# A minibinder against the small subunit of 3-isopropylmalate dehydratase

## The starting design

The starting design is a helical minibinder of 72 residues. It lays its second and third helices, and the loop between them, against the small subunit of 3-isopropylmalate dehydratase from the Terrabacteria group. All structures and changes in binding described here come from calculation, not from measurement.

Target sequence, possibly one domain of the protein: MVGGTCIKFGDSINTDVIIPARYLVSIDPQELAEHAFEPLGEEVQNRLRQSKVVVAGVNFGCGSAREQAASCLVGAGIQVVIAKSFARVFFRNSINTGLLAVECPDAVEHIGDGDSVFVDATEGTVTVGSDTFHFEPYPESLRKILDAGGLIPYVTQHVVAGRR

Starting binder: GDDDDDEDEEELRRQLRKVLRFVRRITRGNPDRERLLKLAKEAFEILKEIKLLSAEDIAEIVKTAIRKILAQ

The predicted pose of the binder on its target:
């Protein structure tokens, strides 16, 4: 179970907003996190640093394919992104970077900016106060990949680690 | 098997072939080529177990992961 205070955005949050292209020379999540959501201003960035959950509308992570849009959120301490839908490239990148990304439109409609939001990927639940919303539970294999910090760490750790 | 299972398996085989062709192309002349091909195959096999992922999703995830290794 993961969660905490959320920061809520609208629809079609593109990768240029999440992490500006000028920072893509870095691959360090901690360094990238300093610039996450920089285009929306310092107040948004400060709130992001105090949040554990990102909530958004449709098509979160649209635009250019940039893995740093997912990894910068990991670096910022975001434990889960809950959206009405994700750009497919962003969803794929969340798996490669170990970021939990959950589609749950009914929960998004209910959640207010600043709410405390909790997610159980094993049970497939989003909890907001006394209300519970459901999404397709994540299989153990996907949960293990995310816990390892992404596909490459997982495969390296569990498949090829014994080579040397 | 189910008719859906047969079509799913054929699409998975097609996507794996595309991934391996891609990896061969971008690793031309790279001394780690065989290791990267093996890693791509193993990653693909692990992801096949995840019903949330289409064959296209799996292929794109693996290709992106290999690009990431090469960019390091």
């Amino acid at each position: 179970m993961v969660g905490g205070t959320c920061i809520k955005f609208g629809d079609s949050i593109n990768t240029d907003v999440i992490i500006p292209a000028r920072y893509l020379v870095s691959i360090d999540p901690q360094e990238l996190a300093e610039h996450a959501f920089e285009p929306l201003g310092e107040e948004v960035q400060n709130r992001l640093r105090q949040s554990k959950v990102v909530v958004a509308g449709v098509n979160f992570g649209c635009g250019s394919a940039r893995e740093q849009a997912a990894s910068c959120l990991v670096g910022a301490g975001i434990q889960v992104v809950i959206a009405k839908s994700f750009a497919r490239v962003f969803f794929r990148n969340s798996i490669n970077t170990g970021l939990l990304a959950v589609e749950c439109p009914d929960a998004v409609e209910h959640i207010g900016d600043g709410d405390s939001v909790f997610v159980d990927a094993t049970e497939g639940t989003v909890t907001v106060g006394s209300d519970t919303f459901h999404f397709e539970p994540y299989p153990e294999s996907l949960r293990k990949i995310l816990d390892a910090g992404g596909l490459i760490p997982y495969v390296t750790q569990h498949v090829v680690a014994g080579r040397r | 098997g189910d008719d859906d299972d047969d079509e799913d398996e054929e699409e998975l085989r097609r996507q794996l072939r595309k991934v391996l062709r891609f990896v061969r192309r971008i690793t031309r002349g790279n001394p780690d080529r065989e290791r990267l091909l093996k890693l791509a195959k193993e990653a693909f096999e692990i992801l096949k177990e995840i019903k949330l992922l289409s064959a296209e999703d799996i292929a794109e995830i693996v290709k992106t992961a290999i690009r990431k290794i090469l960019a390091q």

On helix 2, the binder's A43 and L47 rest on the target's L151, I46 on Y154 and E42 on V159. In the loop, I50 meets the target's S141 and L142, L53 meets I95, and the backbone of L52 hydrogen-bonds to R88. On helix 3, D57 forms salt bridges with the target's R88 and R92, I61 lies against R92 and I95 with a backbone hydrogen bond to N96, and A65 and I69 contact I152.

Below, E67 and all residues numbered above 72 belong to the target, and the rest to the binder. Each step mutates the reference, the best design so far, and is compared with it.

## Helix 2 and its neighbors

Step 1. What do L39V and E42R do together?

Prediction: The pair is disfavored. V39 settles against the target's V155, which L39 only grazes, but R42 has no stable partner, whereas E42 rests on V159. An arginine may suit this spot poorly, with the target's K144 and R163 in the region, though the two mutations cannot be separated.

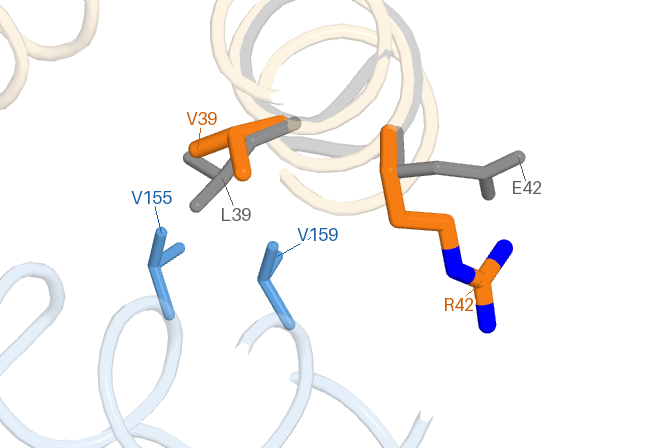
L39V and E42R with the target's V155 and V159, the old binder laid onto the new pose; old side chains are gray, new ones orange and target residues blue. Dashes in these pictures mark polar contacts in a single prediction; the text follows the consensus of the predictions, so the two can differ.

Step 2. How does L39I fare alone?

Prediction: It is neutral and is not kept. Isoleucine reaches the target's V155 and V160, where leucine merely brushes I152 and V155. The added hydrophobic contact brings no evident gain.

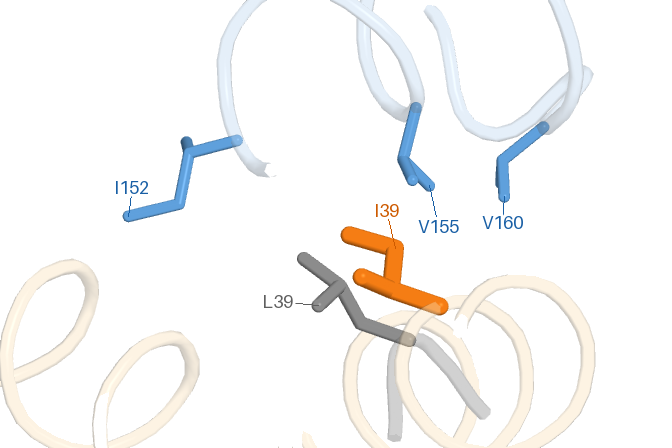
L39I with the target's I152, V155 and V160.

Step 3. What follows from I50Q with I61H?

Prediction: Affinity is expected to fall steeply, and the binder has no reliable placement. In the reference, I50 covers the target's S141 and L142, and I61 covers R92 and I95. Polar replacements plausibly suit these largely nonpolar contacts badly.

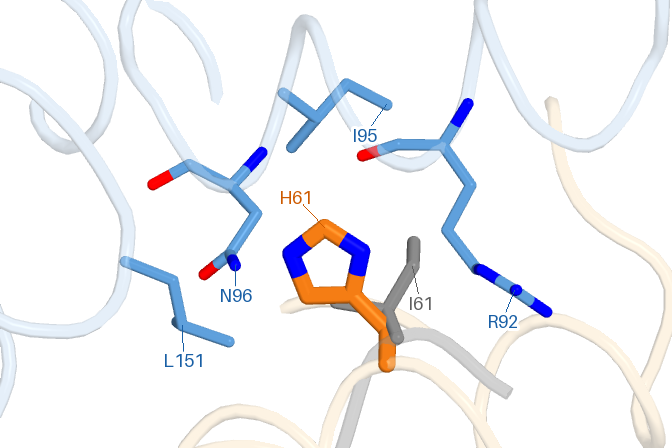
I61H with the target's R92, I95, N96 and L151.

Step 4. What about L47N with E60D?

Prediction: The calculation strongly disfavors them. Neither new side chain holds a contact, whereas L47 lies on the target's L151 and E60 on R92. The binder shifts, and L52 loses both Y138 and its hydrogen bond to R88. Lost hydrophobic surface, shorter reach or both could be responsible.

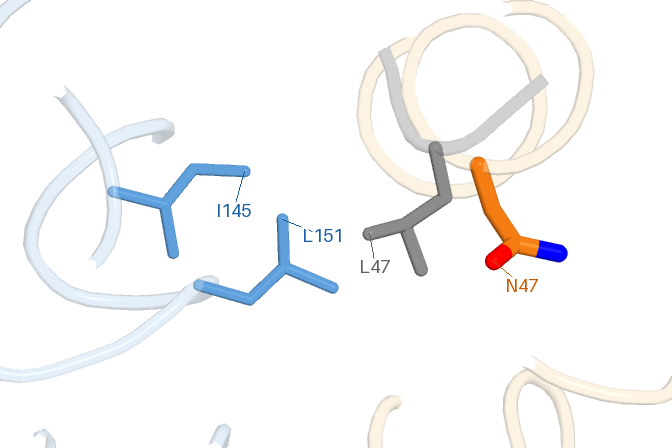
L47N with the target's I145 and L151.

## Helix 3 and the flanking contacts

Step 5. How does the target respond to D57E?

Prediction: The mutation is deleterious. Aspartate pairs with both R88 and R92 of the target, while glutamate touches both but keeps a salt bridge only with R88. I61 also loses its hydrogen bond to N96, and I69 leaves I152. The charge is unchanged, so side-chain length seems to matter.

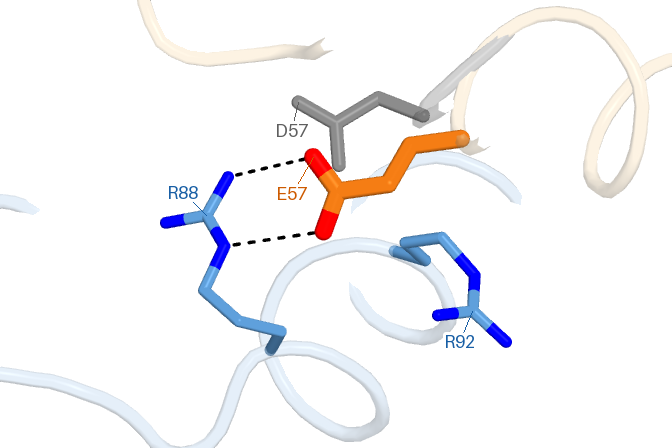
D57E with the target's R88 and R92.

Step 6. What is the effect of E42K with I50F?

Prediction: Computed affinity hardly moves, and the reference stands. F50 keeps the target's L142 and trades S141 for F91, Y138 and P139, good company for an aromatic ring. However, K42 loses V159, I46 leaves Y154 and L47 leaves L151. Gains and losses may cancel.

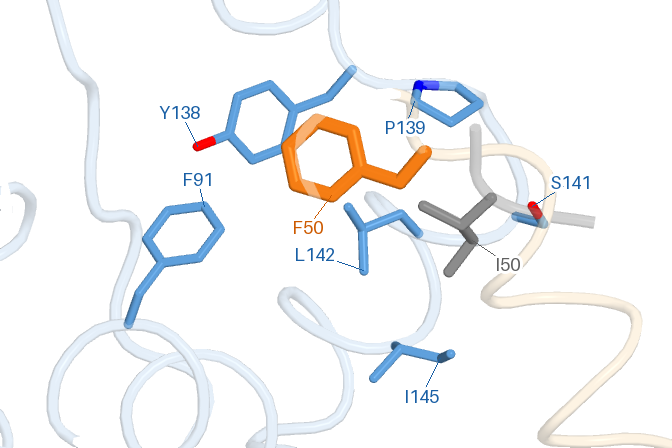
I50F with the target's F91, Y138, P139, S141, L142 and I145.

Step 7. What happens with A43V and A65G?

Prediction: Together they are predicted to be harmful. V43 still meets the target's L151, but G65 scarcely reaches I152, on which alanine rests. The contact of L47 with L151 and the hydrogen bond from I61 to N96 also disappear. Glycine may leave a gap and loosen the helix, or valine may crowd its neighbors.

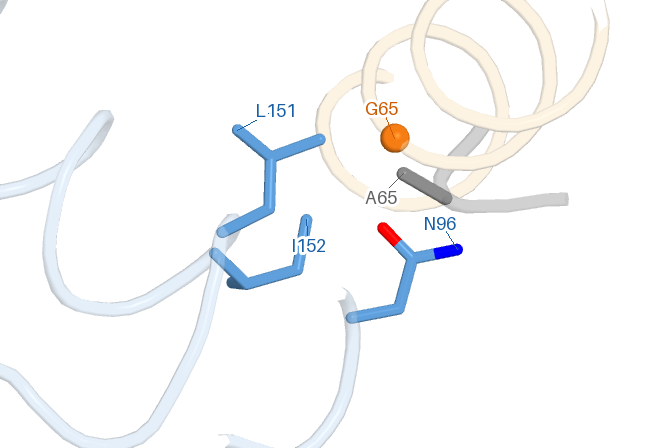
A65G with the target's N96, L151 and I152.

Step 8. Do K38M and E42Q change anything?

Prediction: They are harmless but no better, and are not kept. M38 removes a positive charge near the target's R163 and only skims V159, while Q42 rests on V159 as glutamate does. Relieving that repulsion yields no visible benefit in this pair.

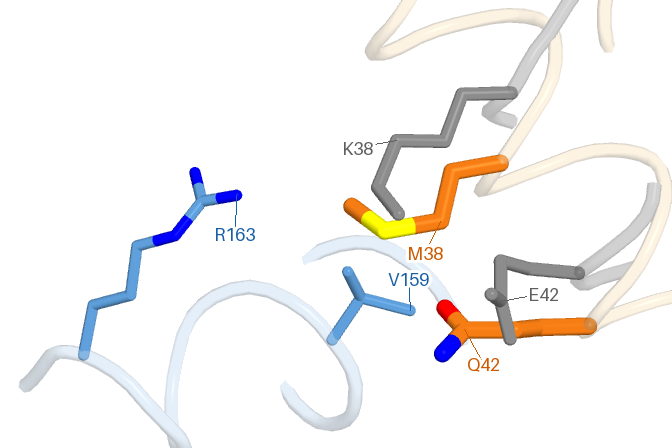
K38M and E42Q with the target's V159 and R163.

Step 9. What does I61H do by itself?

Prediction: It is strongly deleterious, again leaving no trustworthy pose. This mutation is therefore enough to account for step 3, and the effect of I50Q remains unknown. A polar, rigid ring probably cannot replace isoleucine against the target's I95 and the stem of R92.

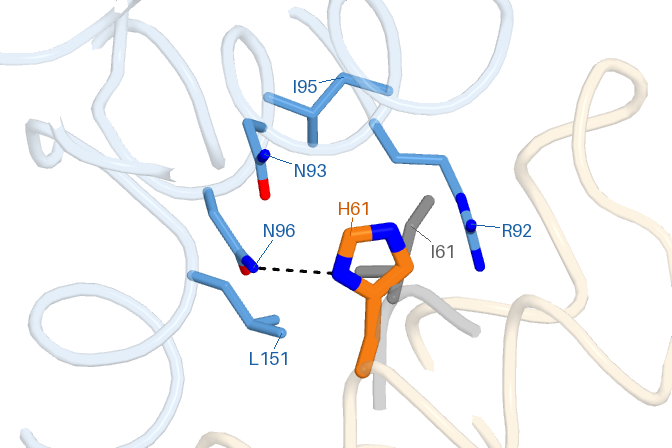
I61H with the target's R92, N93, I95, N96 and L151.

## Around the connecting loop

Step 10. How do L47V and L53F fare?

Prediction: The calculation shows no preference, so the reference stays. V47 retains the target's L151, and F53 adds F91 to the contact with I95, while L52 loses Y138 and its hydrogen bond to R88. Both positions appear to accept other hydrophobic shapes, at least in combination.

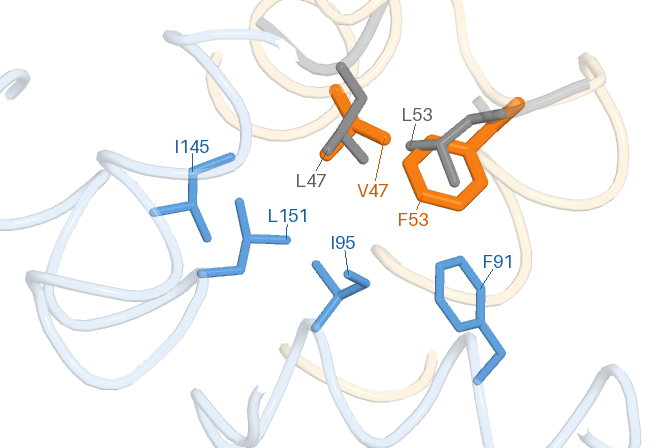
L47V and L53F with the target's F91, I95, I145 and L151.

Step 11. What does the charge reversal E49R do?

Prediction: It is neutral and is left behind. Arginine, like glutamate, makes only glancing contact with the target's S141, which suggests that charge here matters little in this pose.

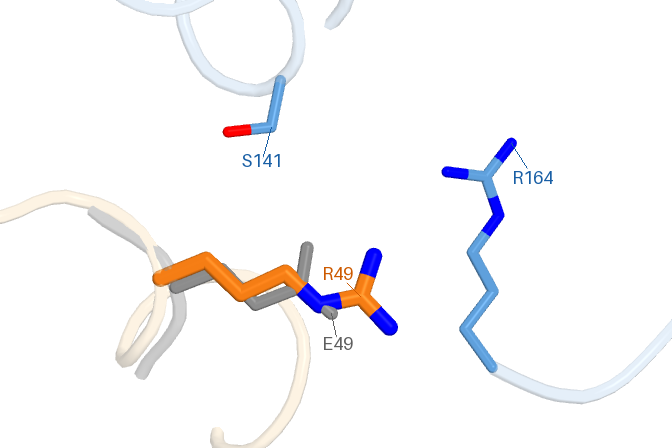
E49R with the target's S141 and R164.

Step 12. What comes of L53I with E56D?

Prediction: Predicted affinity falls. I53 adds the target's F91 to I95, while D56 loses the faint contact of E56 with R92. The hydrogen bond from L52 to R88 goes too, but step 10 loses it at no net cost, so the contacts do not clearly explain the drop.

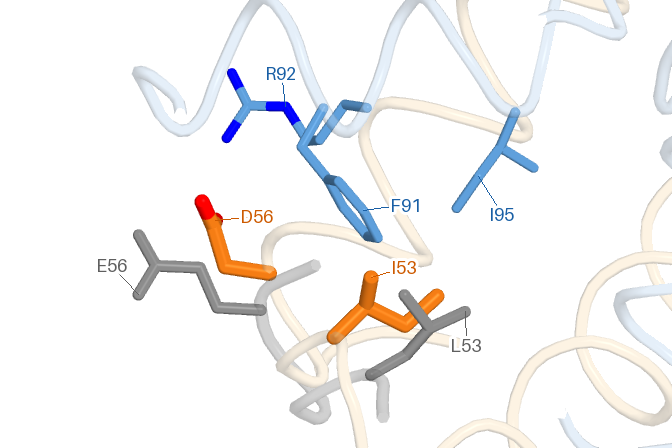
L53I and E56D with the target's F91, R92 and I95.

Step 13. How are I50Y and I61E received?

Prediction: They are heavily disfavored, with no dependable pose. Glutamate might seem a match for the target's R92, but it also puts a charge where I61 covers I95. That fits the result for histidine, though tyrosine in place of I50, which lies on S141 and L142, may contribute.

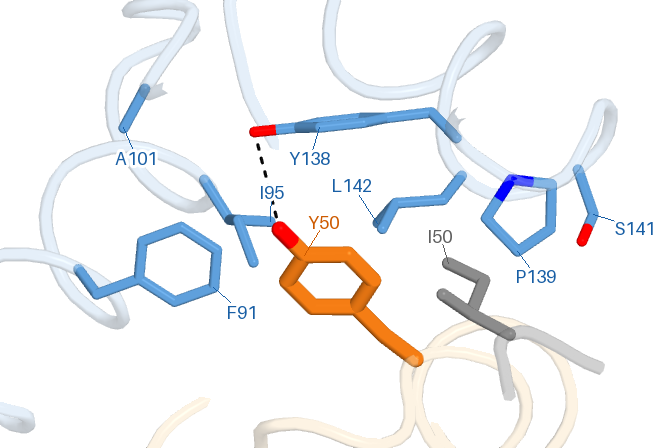
I50Y with the target's F91, I95, Y138, P139, L142 and neighbors.

Step 14. What happens when I50F is paired with I69V?

Prediction: Predicted affinity rises sharply, and this design becomes the reference. F50 nestles among the target's F91, I95, Y138, P139 and L142, a broader hydrophobic surface than I50 reaches. V69 moves from I152 to V155 and T156. The binder shifts, bringing D32 and L36 onto V159 and L39 onto H158, while I46 leaves Y154, L47 leaves L151 and L52 leaves Y138. Since I50F with E42K is neutral in step 6, and neither present mutation is tested alone, the credit belongs to the pair.

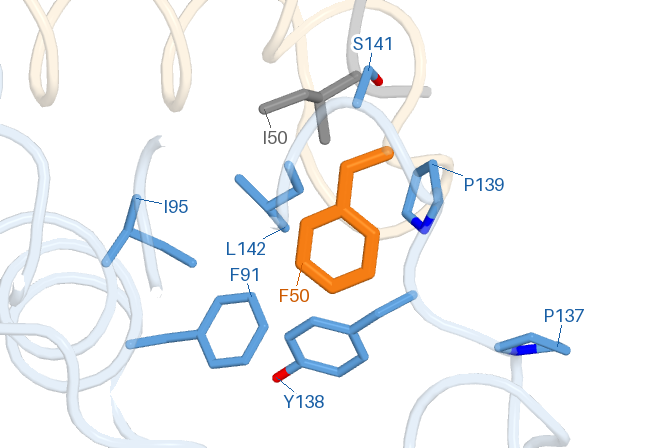
I50F with the target's F91, I95, Y138, P139, L142 and neighbors.

## The ends of the helices

Step 15. What does V69W do?

Prediction: It is probably harmful, and valine stays. V69 sits against the target's V155 and T156, whereas tryptophan only grazes I152 and T156. The large ring may be unable to settle into the same space.

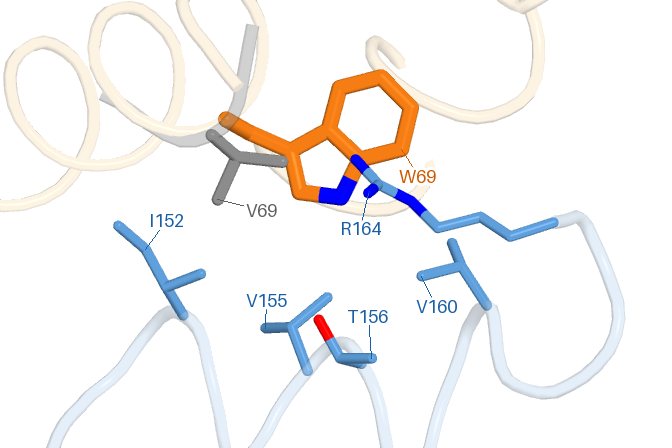
V69W with the target's I152, V155, T156, V160 and R164.

Step 16. What about K51A with A65I?

Prediction: The calculation disfavors them by a wide margin and finds no convincing pose. In the reference, K51 lies against the target's E136, and A65 against L151 and I152. Isoleucine may be too bulky for the alanine's place, but losing the lysine could also matter.

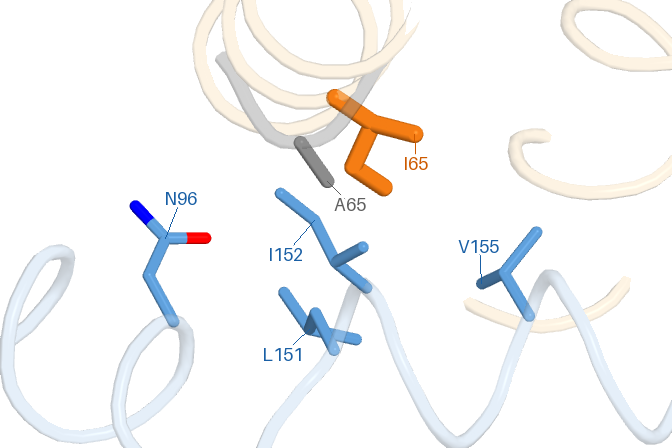
A65I with the target's N96, L151, I152 and V155.

Step 17. What is the effect of R28E?

Prediction: It is beneficial and joins the reference. Neither side chain at this loop position holds a target contact, and elsewhere V69 simply trades T156 for I152, so the contacts do not explain the gain. A longer-range charge effect is possible but unproven.

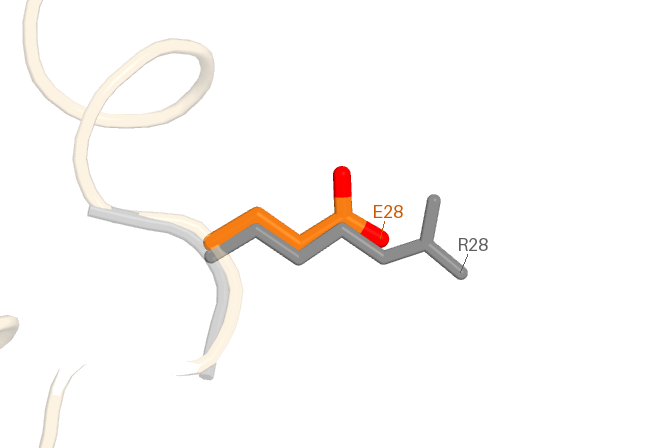
R28E, with no target residue near enough to be drawn.

Step 18. How does L39F fare?

Prediction: Computed affinity falls, and leucine stays. L39 contacts the target's V155 and H158, while phenylalanine spreads over L151, Y154, V155 and V159. Meanwhile E42 loses its salt bridge with K144 and its hydrogen bond to Y154, and R35 leaves G162. The ring seems to gain contact at its neighbors' expense.

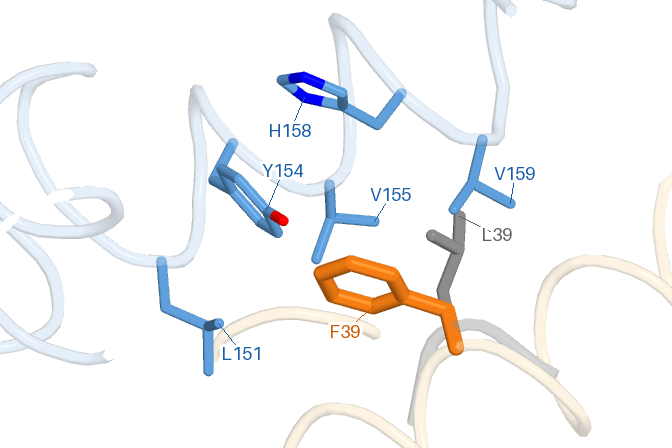
L39F with the target's L151, Y154, V155, H158 and V159.

## What the target wants

The best design is that of step 17, carrying R28E, I50F and I69V. The calculation favors it greatly over the start and models its interface with confidence.

Final binder: GDDDDDEDEEELRRQLRKVLRFVRRITEGNPDRERLLKLAKEAFEILKEFKLLSAEDIAEIVKTAIRKVLAQ

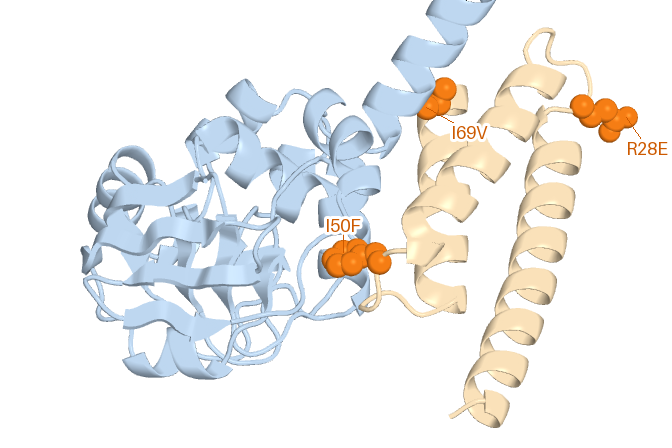
The final complex, with the target pale blue, the binder pale orange and the side chains that differ from the start as orange spheres.

The predictions favor a hydrophobic center. Binder position 61 is best left as isoleucine against the target's R92 and I95. Phenylalanine at 50, together with valine at 69, gives the largest predicted gain, with the ring set among F91, I95, Y138, P139 and L142. Alanines at 43 and 65 fit against L151, with A65 also on I152, while position 39 suits an aliphatic side chain near V155.

Around this center, the predictions favor aspartate at 57 to pair with the target's R88 and R92. The final model also pairs E42 with K144, D32 with R163 and K68 with E67. Glutamate is preferred to arginine at 28, for reasons that remain unclear.

The calculation argues against histidine at 61, glutamate at 57, phenylalanine at 39 and probably tryptophan at 69. Glutamate at 61, asparagine at 47, and glycine or isoleucine at 65 are suspect too, though each is seen only alongside another mutation. Extra contact alone does not reliably raise predicted affinity, so a new side chain should also be judged by what its neighbors lose.